The patch the binder covers belongs to a NAC domain-containing protein from Camelineae, and it offers several kinds of chemistry side by side. There is a run of acidic residues, a greasy center, an exposed strand edge and a polar loop.

Target: MSMVEEFYDEEEELVGFRFNPSEEELILDYLLPKLGFYQPKTIYLLEDKDEIYAKVPWRLKHTENGIFEPNEWFYFVKKTNRKVKGWKATGGLKDVLSKKNGKVIGKKRNRSFYVEGERSGWTMTEYSSIGNQNQLLCHLKGP

The binder is a 65-residue miniprotein with three helices and one short strand.

Starting design: ERERRRRRRRFFRFLLDQFRREQGIKKPLKDFSREEIRELLRELLKALGGGLEYDPEEAREARRR

In silico complex, binder last:
Amino acid sequence: MSMVEEFYDEEEELVGFRFNPSEEELILDYLLPKLGFYQPKTIYLLEDKDEIYAKVPWRLKHTENGIFEPNEWFYFVKKTNRKVKGWKATGGLKDVLSKKNGKVIGKKRNRSFYVEGERSGWTMTEYSSIGNQNQLLCHLKGP
Amino acid sequence: ERERRRRRRRFFRFLLDQFRREQGIKKPLKDFSREEIRELLRELLKALGGGLEYDPEEAREARRR
């Protein structure tokens, strides 16, 4: 059916898109709008997953949208006190700088997931705004 | 690979339909002309945040059998 092929062609252009943001883009285009600093986008690519720390990372049901790199995910996370053993910070809280003017635009912290003292291969970068550490944007990577 | 491409296609179709609803358009996507689809896609891409990269080789491979 020729009409089906034409509609399919338009949708096939979308297959060429991949989500590979810089840290600046994560903060400016996703985290800050989520927090209300800018007008929120009408459609977000990223889901909330407040339970990201509640289970070992391979037992979470992860987004299956196909636009992230293999074994990578991005989530908005409201910070809680509940987390499984295993996530350890692998450094301190660090500034994220704008490449445009060198100013601090947010913070980040790296974590690795350990099983019985060994690195599992799961890692996470937690992004936050300067003034709100309870709403995170988490970039999760599996082995 | 082919599974990921299928998921990506379904995901963008879902986003496009969600965007149609957000824009107040009651006409379902199946009733859009080709040009209407292109325009809606263009507007959707403007509404999405940064961080999307386009790989034309991926799109070209998806069209081949």

On the target, the acidic run is Glu10 to Glu13. The greasy center is built from Leu14, Val15, Phe17, Phe19, Ile43, Leu45 and Ile67. Arg18 adds a positive charge, and the loop from Glu64 to Phe68 closes one side. In the starting design, binder helix 1 lies over the center and that loop, helix 2 covers the acidic run and Ile43, strand 1 pairs with the target's edge near Arg18, and helix 3 sits by Val15.

All of this is computed, not measured: the structures are models, and each effect reported below reflects how a structure prediction model rates the interface. Whether any of these designs binds in reality is unknown. Each trial modifies the best design so far.

Trial 1: What happens when F19Y on helix 1 and L52I on strand 1 are made together?

Prediction: F19Y/L52I is predicted to strengthen binding, and both replacements are carried forward. Tyr19 still packs against the target's Ile43, as Phe19 did. Ile52 keeps Phe17 and Leu45 but gives up Phe19. Nearby, the binder's Leu41 now reaches Phe17 and Leu44 reaches Ile43. Both new side chains stay largely hydrophobic, which probably suits this greasy ground, but the trial cannot say which one helps.

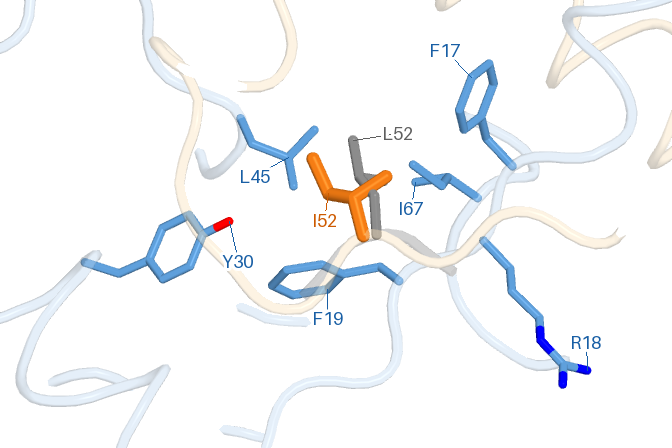
Close-up of L52I, with the old side chain gray, the new one orange and target residues including Phe17, Phe19 and Leu45 blue. Dashes in these pictures mark polar contacts in a single prediction; the text goes by what most predictions agree on, which may be fewer bonds.

Trial 2: Does E22Q, toward the end of helix 1, change the picture?

Prediction: E22Q is predicted to weaken binding, so the best design so far keeps Glu22. Glu22 packs on the target's Thr42. Gln22 does too, and adds hydrogen bonds to Thr42's side chain and backbone. Locally that looks like a gain, so the contacts at this position don't explain the result. Elsewhere the binder loses Leu15's packing on Ile43, Gly49's backbone hydrogen bond to Tyr30 and Arg63's salt bridge with Glu13.

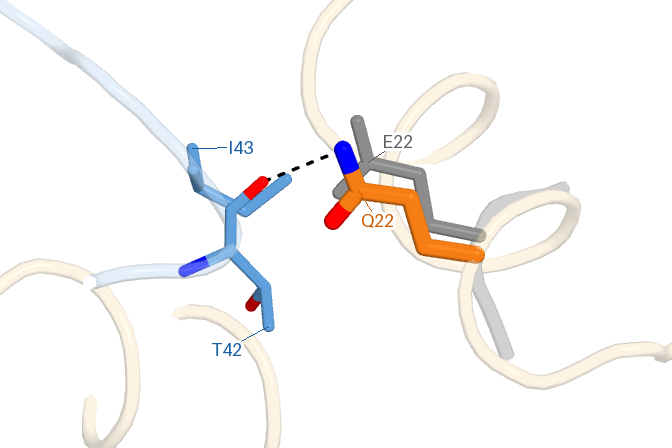
Close-up of E22Q beside the target's Thr42 and Ile43.

Trial 3: What does L15P do in the middle of helix 1?

Prediction: binding is predicted to be impaired by L15P, and Leu15 stays. Leu15 packs on the target's Ile43, while Pro15 has no steady target contact. The whole pose shifts, and Arg4, Arg5 and Arg7 of the binder lose their packing on Pro70, Val15 and Glu64. Proline is a poor fit inside a helix, which likely adds to the cost of losing a greasy side chain.

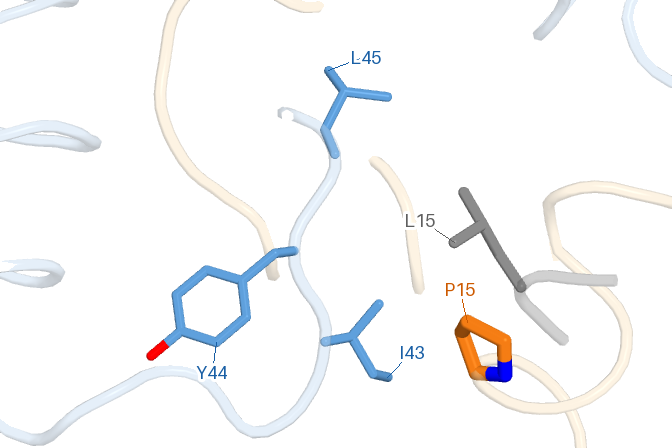
Close-up of L15P, with the target's Ile43, Tyr44 and Leu45.

Trial 4: How does the interface respond to E58K, a charge reversal on helix 3?

Prediction: E58K is predicted to weaken binding by a large margin, and it is not kept. Neither side chain does much directly: Glu58 only grazes the target's Val15, and Lys58 only grazes Val15 and Gly16. In the starting design, though, Glu58 forms a salt bridge with Arg18, so a positive charge in this neighborhood may be unwelcome. Arg9 of the binder also loses its salt bridge with Glu12.

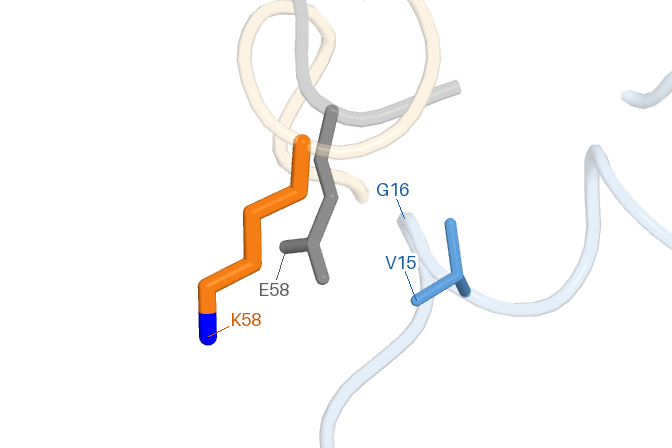
Close-up of E58K near the target's Val15 and Gly16.

Trial 5: What if F11H and Q18M, both on helix 1, go in together?

Prediction: F11H/Q18M is predicted to impair binding severely, leaving the best design so far as it was. Phe11 packs on the target's Leu45, Asn65 and Ile67. His11 touches Thr63 and Asn65 instead, so both greasy partners are gone. Met18 still packs on Ile43, just as Gln18 did. The binder's Arg5 and Arg8 also lose Val15. Swapping a greasy ring for a more polar one is a plausible cause, though the pair was not separated here.

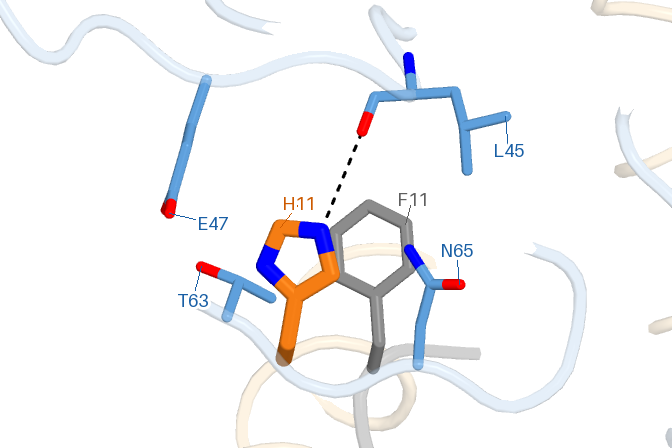
Close-up of F11H, with the old binder laid onto the new pose and the target's Leu45, Glu47, Thr63 and Asn65 shown.

Trial 6: Does R38S on helix 2 matter?

Prediction: R38S is predicted to leave binding about the same, and Arg38 is retained. Arg38 forms a salt bridge with the target's Glu13, whereas Ser38 has no steady target contact. Tyr54 of the binder also loses its hydrogen bond to Glu13's backbone. The level outcome suggests that this one salt bridge adds little, perhaps because other binder arginines lie close to the same acidic run.

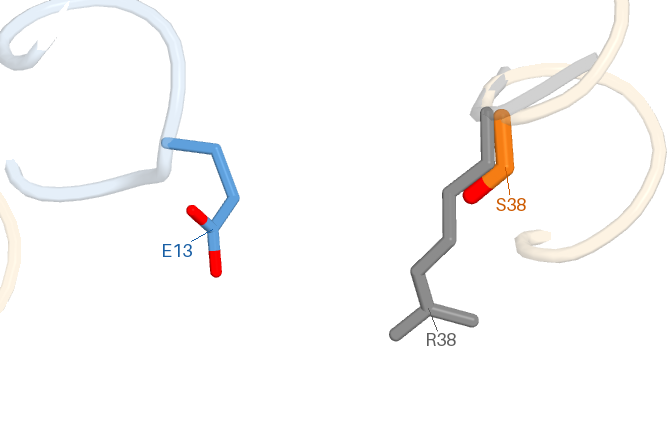
Close-up of R38S facing the target's Glu13.

Trial 7: What does R8Q do on helix 1, over the center of the patch?

Prediction: R8Q is predicted to improve binding and becomes part of the best design so far. Arg8 makes hydrogen bonds to the backbone of the target's Val15, Phe17 and Gly66. Gln8 makes them to Gly16, Phe17 and Gly66, and packs on Phe17, Gly66 and Ile67. A likely reason is charge: glutamine keeps the polar reach without placing a positive group in the region of Arg18, which Arg8 crowds in the starting design.

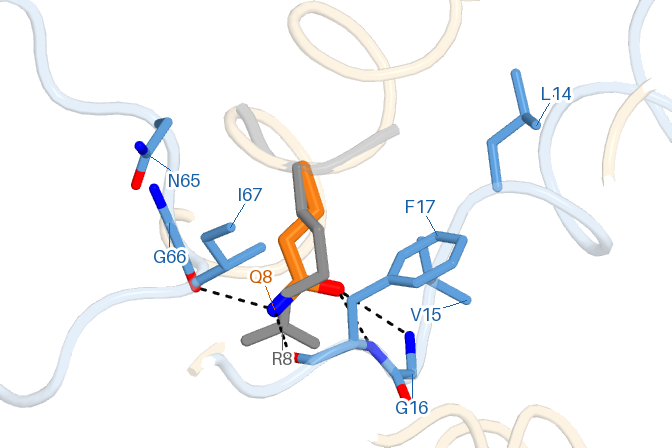
Close-up of R8Q among target residues including Val15, Gly16, Phe17, Gly66 and Ile67.

Trial 8: What follows from F12M on helix 1 combined with E53T on strand 1?

Prediction: a large loss is predicted, with F12M/E53T weakening binding, and neither replacement is kept. Met12 packs on the same target residues as Phe12: Leu14, Phe17 and Ile67. Glu53 has more to lose. Thr53 keeps the backbone pairing with Arg18 but not the salt bridge to it, nor the hydrogen bond to Asn20. Losing a negative charge beside Arg18 probably hurts, yet F12M cannot be cleared of blame.

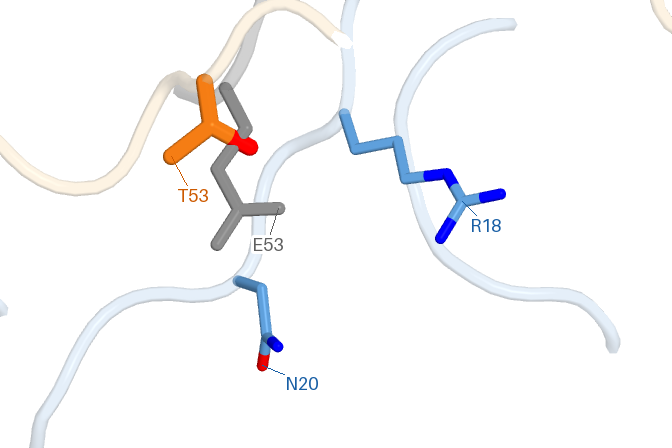
Close-up of E53T beside the target's Arg18 and Asn20.

Trial 9: Can helix 1 take a large aromatic ring through R5W?

Prediction: R5W is predicted to leave binding essentially unchanged, so Arg5 remains. Both Arg5 and Trp5 pack on the target's Val15. Around them, Arg9 of the binder gains a salt bridge with Glu12 and Ala62 reaches Val15, while Glu53 loses its salt bridge with Arg18. The bigger ring seems to find no additional partner, which may be why nothing is gained.

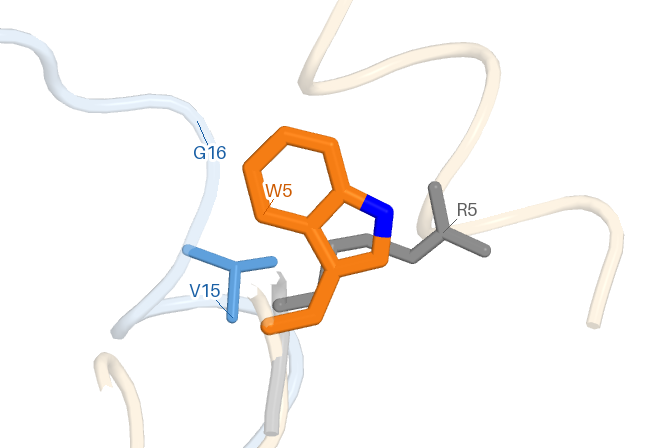
Close-up of R5W against the target's Val15 and Gly16.

Trial 10: What about two phenylalanines at once, R5F on helix 1 and R34F on helix 2?

Prediction: R5F/R34F is predicted to make no real difference to binding, and the arginines stay. Phe5 packs on the target's Val15 just as Arg5 does. At the other site, Arg34's salt bridge with Glu13 gives way to Phe34 packing on that same residue. The binder's Glu53 loses its hydrogen bond to Asn20, while Asp55 gains a salt bridge with Arg18. These small exchanges may roughly cancel.

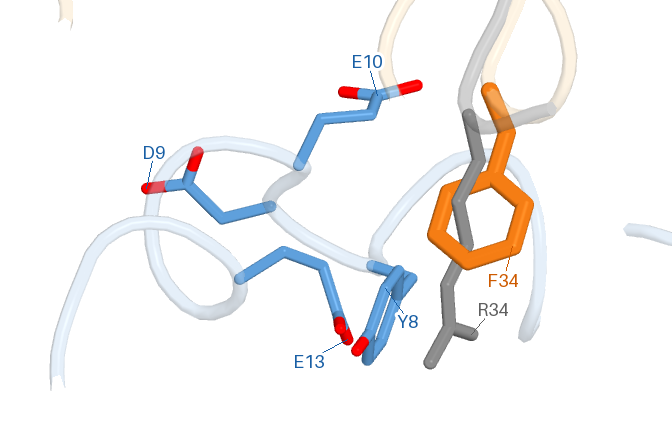
Close-up of R34F, with the target's Tyr8, Asp9, Glu10 and Glu13.

Trial 11: With glutamine now at position 8 of helix 1, what does Q8F do?

Prediction: Q8F is predicted to weaken binding greatly, and Gln8 holds its place. Gln8's hydrogen bonds to the backbone of the target's Gly16, Phe17 and Gly66 all vanish. Phe8 packs on Leu14, Gly66 and Ile67 instead, and the binder's Phe12 loses Phe17. A phenylalanine side chain cannot make such hydrogen bonds, and its extra greasy surface evidently does not compensate in the model.

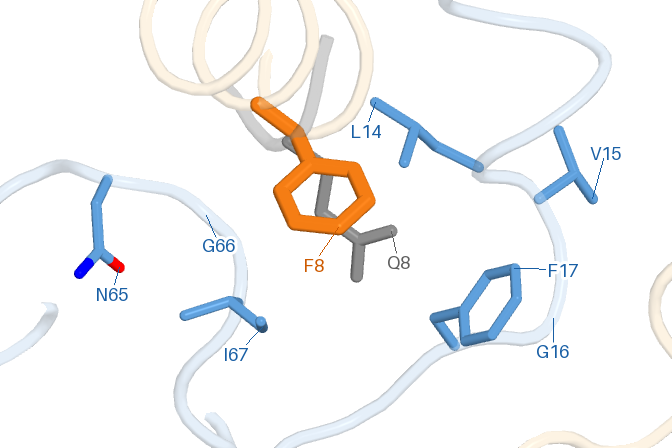
Close-up of Q8F among target residues including Leu14, Gly16, Phe17, Gly66 and Ile67.

Trial 12: What happens when E22Q returns on helix 1, this time alongside Y54F on strand 1?

Prediction: E22Q/Y54F is predicted to leave binding about where it was, and neither replacement is adopted. Gln22 again adds hydrogen bonds to the target's Thr42. Tyr54 has a hydrogen bond to Glu13's backbone that Phe54 lacks, but Phe54 still packs on Phe17 and picks up Gly16. The ring's greasy contact may matter more than its hydroxyl, though a paired trial cannot settle that.

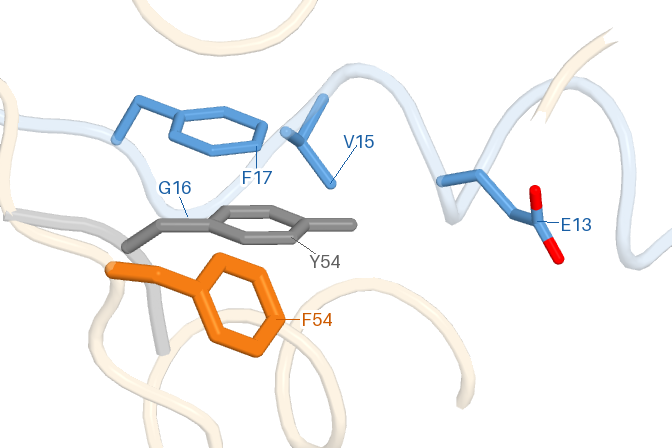
Close-up of Y54F near the target's Glu13, Val15, Gly16 and Phe17.

Trial 13: How does L48N, at the end of helix 2, fare?

Prediction: L48N is predicted to impair binding, and Leu48 stays. Leu48 packs on the target's Ile43, Tyr44 and Leu45, and its backbone hydrogen-bonds to Lys41. Asn48 keeps only the packing on Ile43. A small polar side chain is likely a poor filler for such a greasy spot. The binder's Glu53 also loses its salt bridge with Arg18.

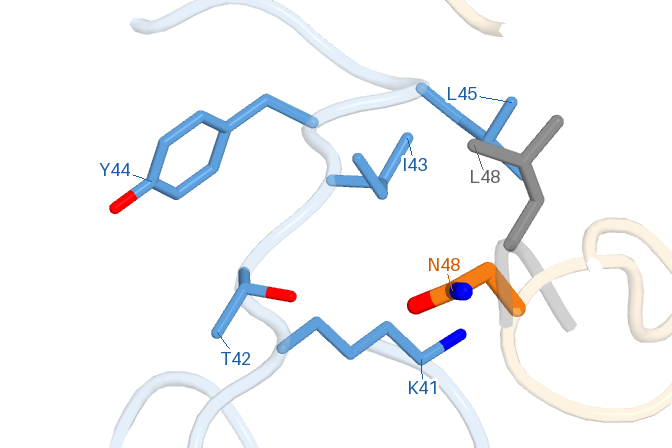
Close-up of L48N by the target's Lys41, Thr42, Ile43, Tyr44 and Leu45.

Trial 14: What do L29K, in the loop before helix 2, and R34F, on that helix, do together?

Prediction: L29K/R34F is predicted to weaken binding, so both originals are kept. Leu29 merely brushes the target's Glu10, and Lys29 makes no steady contact at all. Phe34 swaps Arg34's salt bridge with Glu13 for packing on Tyr8. R34F was harmless alongside R5F, which may point toward L29K, but the contacts offer no firm explanation.

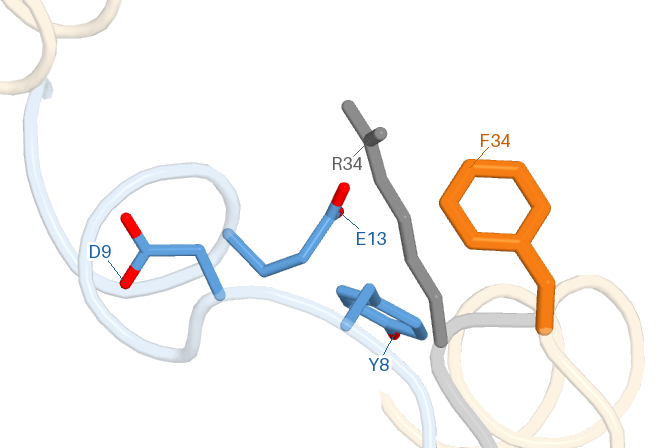
Close-up of R34F with the target's Tyr8, Asp9 and Glu13.

Trial 15: Can the glycine loop before strand 1 accept G51R?

Prediction: G51R is predicted to impair binding by a wide margin, and Gly51 remains. On paper Arg51 gains plenty: a salt bridge with the target's Asp29 and packing on Phe19, Asp29 and Tyr30, with the backbone pairing to Asn20 intact. But Gly50's backbone hydrogen bond to Tyr30 disappears, as do Leu15's packing on Ile43 and Leu48's on Tyr44. The bulk of arginine probably disturbs a close-fitting loop.

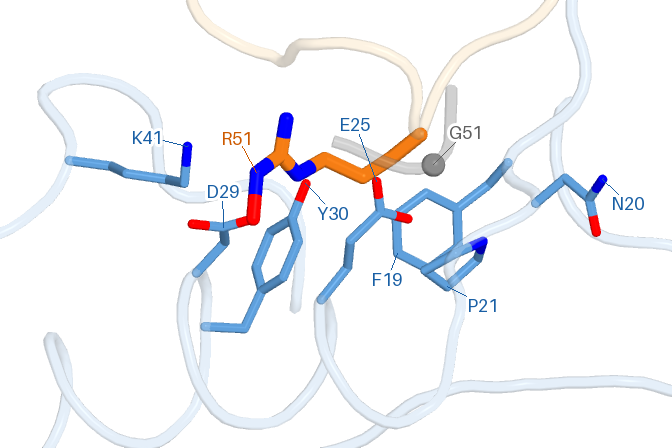
Close-up of G51R near target residues including Phe19, Asn20, Asp29 and Tyr30.

Trial 16: Is the side chain at position 18 of helix 1 needed, as Q18A asks?

Prediction: Q18A is predicted to have little effect on binding, and Gln18 is left in place. Gln18 packs on the target's Ile43, and Ala18 hardly reaches it. The binder's Leu15 and Leu44 lose Ile43 as well, and Leu48 loses Tyr44. Why so many lost contacts cost so little is not clear from the model.

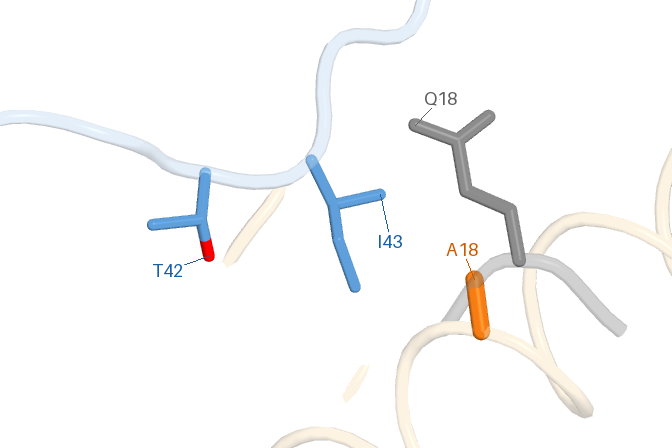
Close-up of Q18A by the target's Thr42 and Ile43.

Trial 17: Does removing a charge with R7Q on helix 1 matter?

Prediction: R7Q is predicted to leave binding much as before, and Arg7 stays. Both Arg7 and Gln7 pack on the target's Glu64. The only other change is that the binder's Leu48 loses Tyr44. Since the contact survives without the positive charge, that charge is probably not essential here.

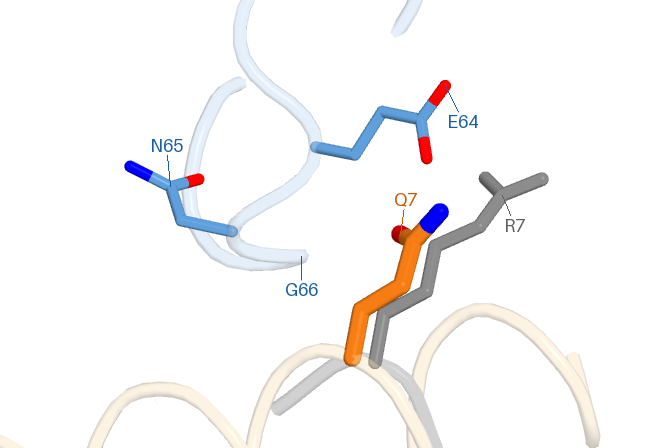
Close-up of R7Q beside the target's Glu64, Asn65 and Gly66.

Trial 18: What if F11M on helix 1 is paired with G51S in the glycine loop?

Prediction: F11M/G51S is predicted to weaken binding dramatically, and neither replacement is carried forward. Phe11 packs on the target's Leu45 and Asn65, and Gly51 pairs backbone to backbone with Asn20. With both replaced, the model no longer settles on a trustworthy placement, so there are no new contacts to interpret. The loss cannot be divided between the two.

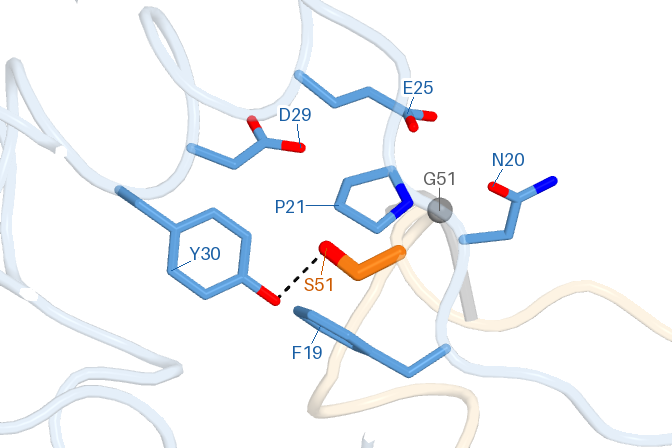
Close-up of G51S with target residues including Phe19, Asn20, Asp29 and Tyr30.

Trial 19: What does R63A do on helix 3?

Prediction: R63A is predicted to strengthen binding and joins the best design so far. Arg63 forms a salt bridge with the target's Glu12, and Ala63 has no steady target contact. Other binder residues take up some of the slack: Arg60 hydrogen-bonds to Glu12's backbone, Tyr54 packs on Glu13, and Arg9 pairs backbone to backbone with Leu14. Perhaps the smaller side chain leaves room for these, though the contacts alone don't prove it.

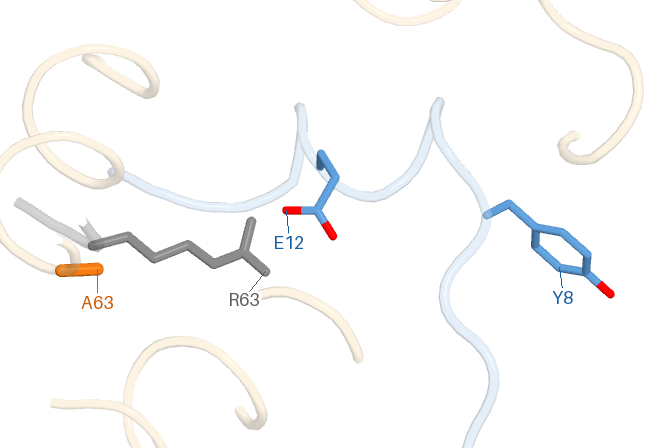
Close-up of R63A near the target's Tyr8 and Glu12.

The overall best design therefore carries F19Y, L52I, R8Q and R63A, and is predicted to bind far better than the starting design.

Final design: ERERRRRQRRFFRFLLDQYRREQGIKKPLKDFSREEIRELLRELLKALGGGIEYDPEEAREAARR

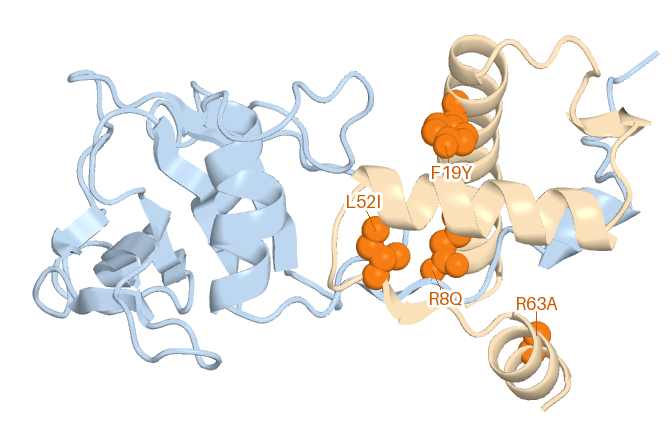
The whole final complex, with the target pale blue, the binder pale orange and the side chains that differ from the start as orange spheres.

What does this target want from a binder? The predictions favor greasy side chains over its center. Leucine suits positions 15 and 48, where proline and asparagine each do worse. Phenylalanine looks valuable at position 11, since both histidine and methionine accompany large losses, though each came with a second replacement. Tyr19 and Ile52 are favored as a pair.

Position 8 needs something different: a neutral, polar side chain that can hydrogen-bond to the target's backbone. Glutamine is preferred there to arginine, and strongly preferred to phenylalanine. Near Arg18, the predictions favor keeping Glu58 and avoiding lysine in its place. Glu53 probably belongs to the same logic, but it was only tested together with F12M.

Gly51 is best left alone. Arginine there is costly despite its new salt bridge, and serine appears only in a paired failure. Facing the acidic run, individual salt bridges seem less precious than they look: serine is tolerated at position 38, and alanine is preferred at position 63. Positions 5, 7 and 18 are also forgiving of the single replacements tried. The broad lesson is to protect the greasy core, the backbone hydrogen bonds and the glycine loop first, and not to assume that an extra contact means a better predicted binder.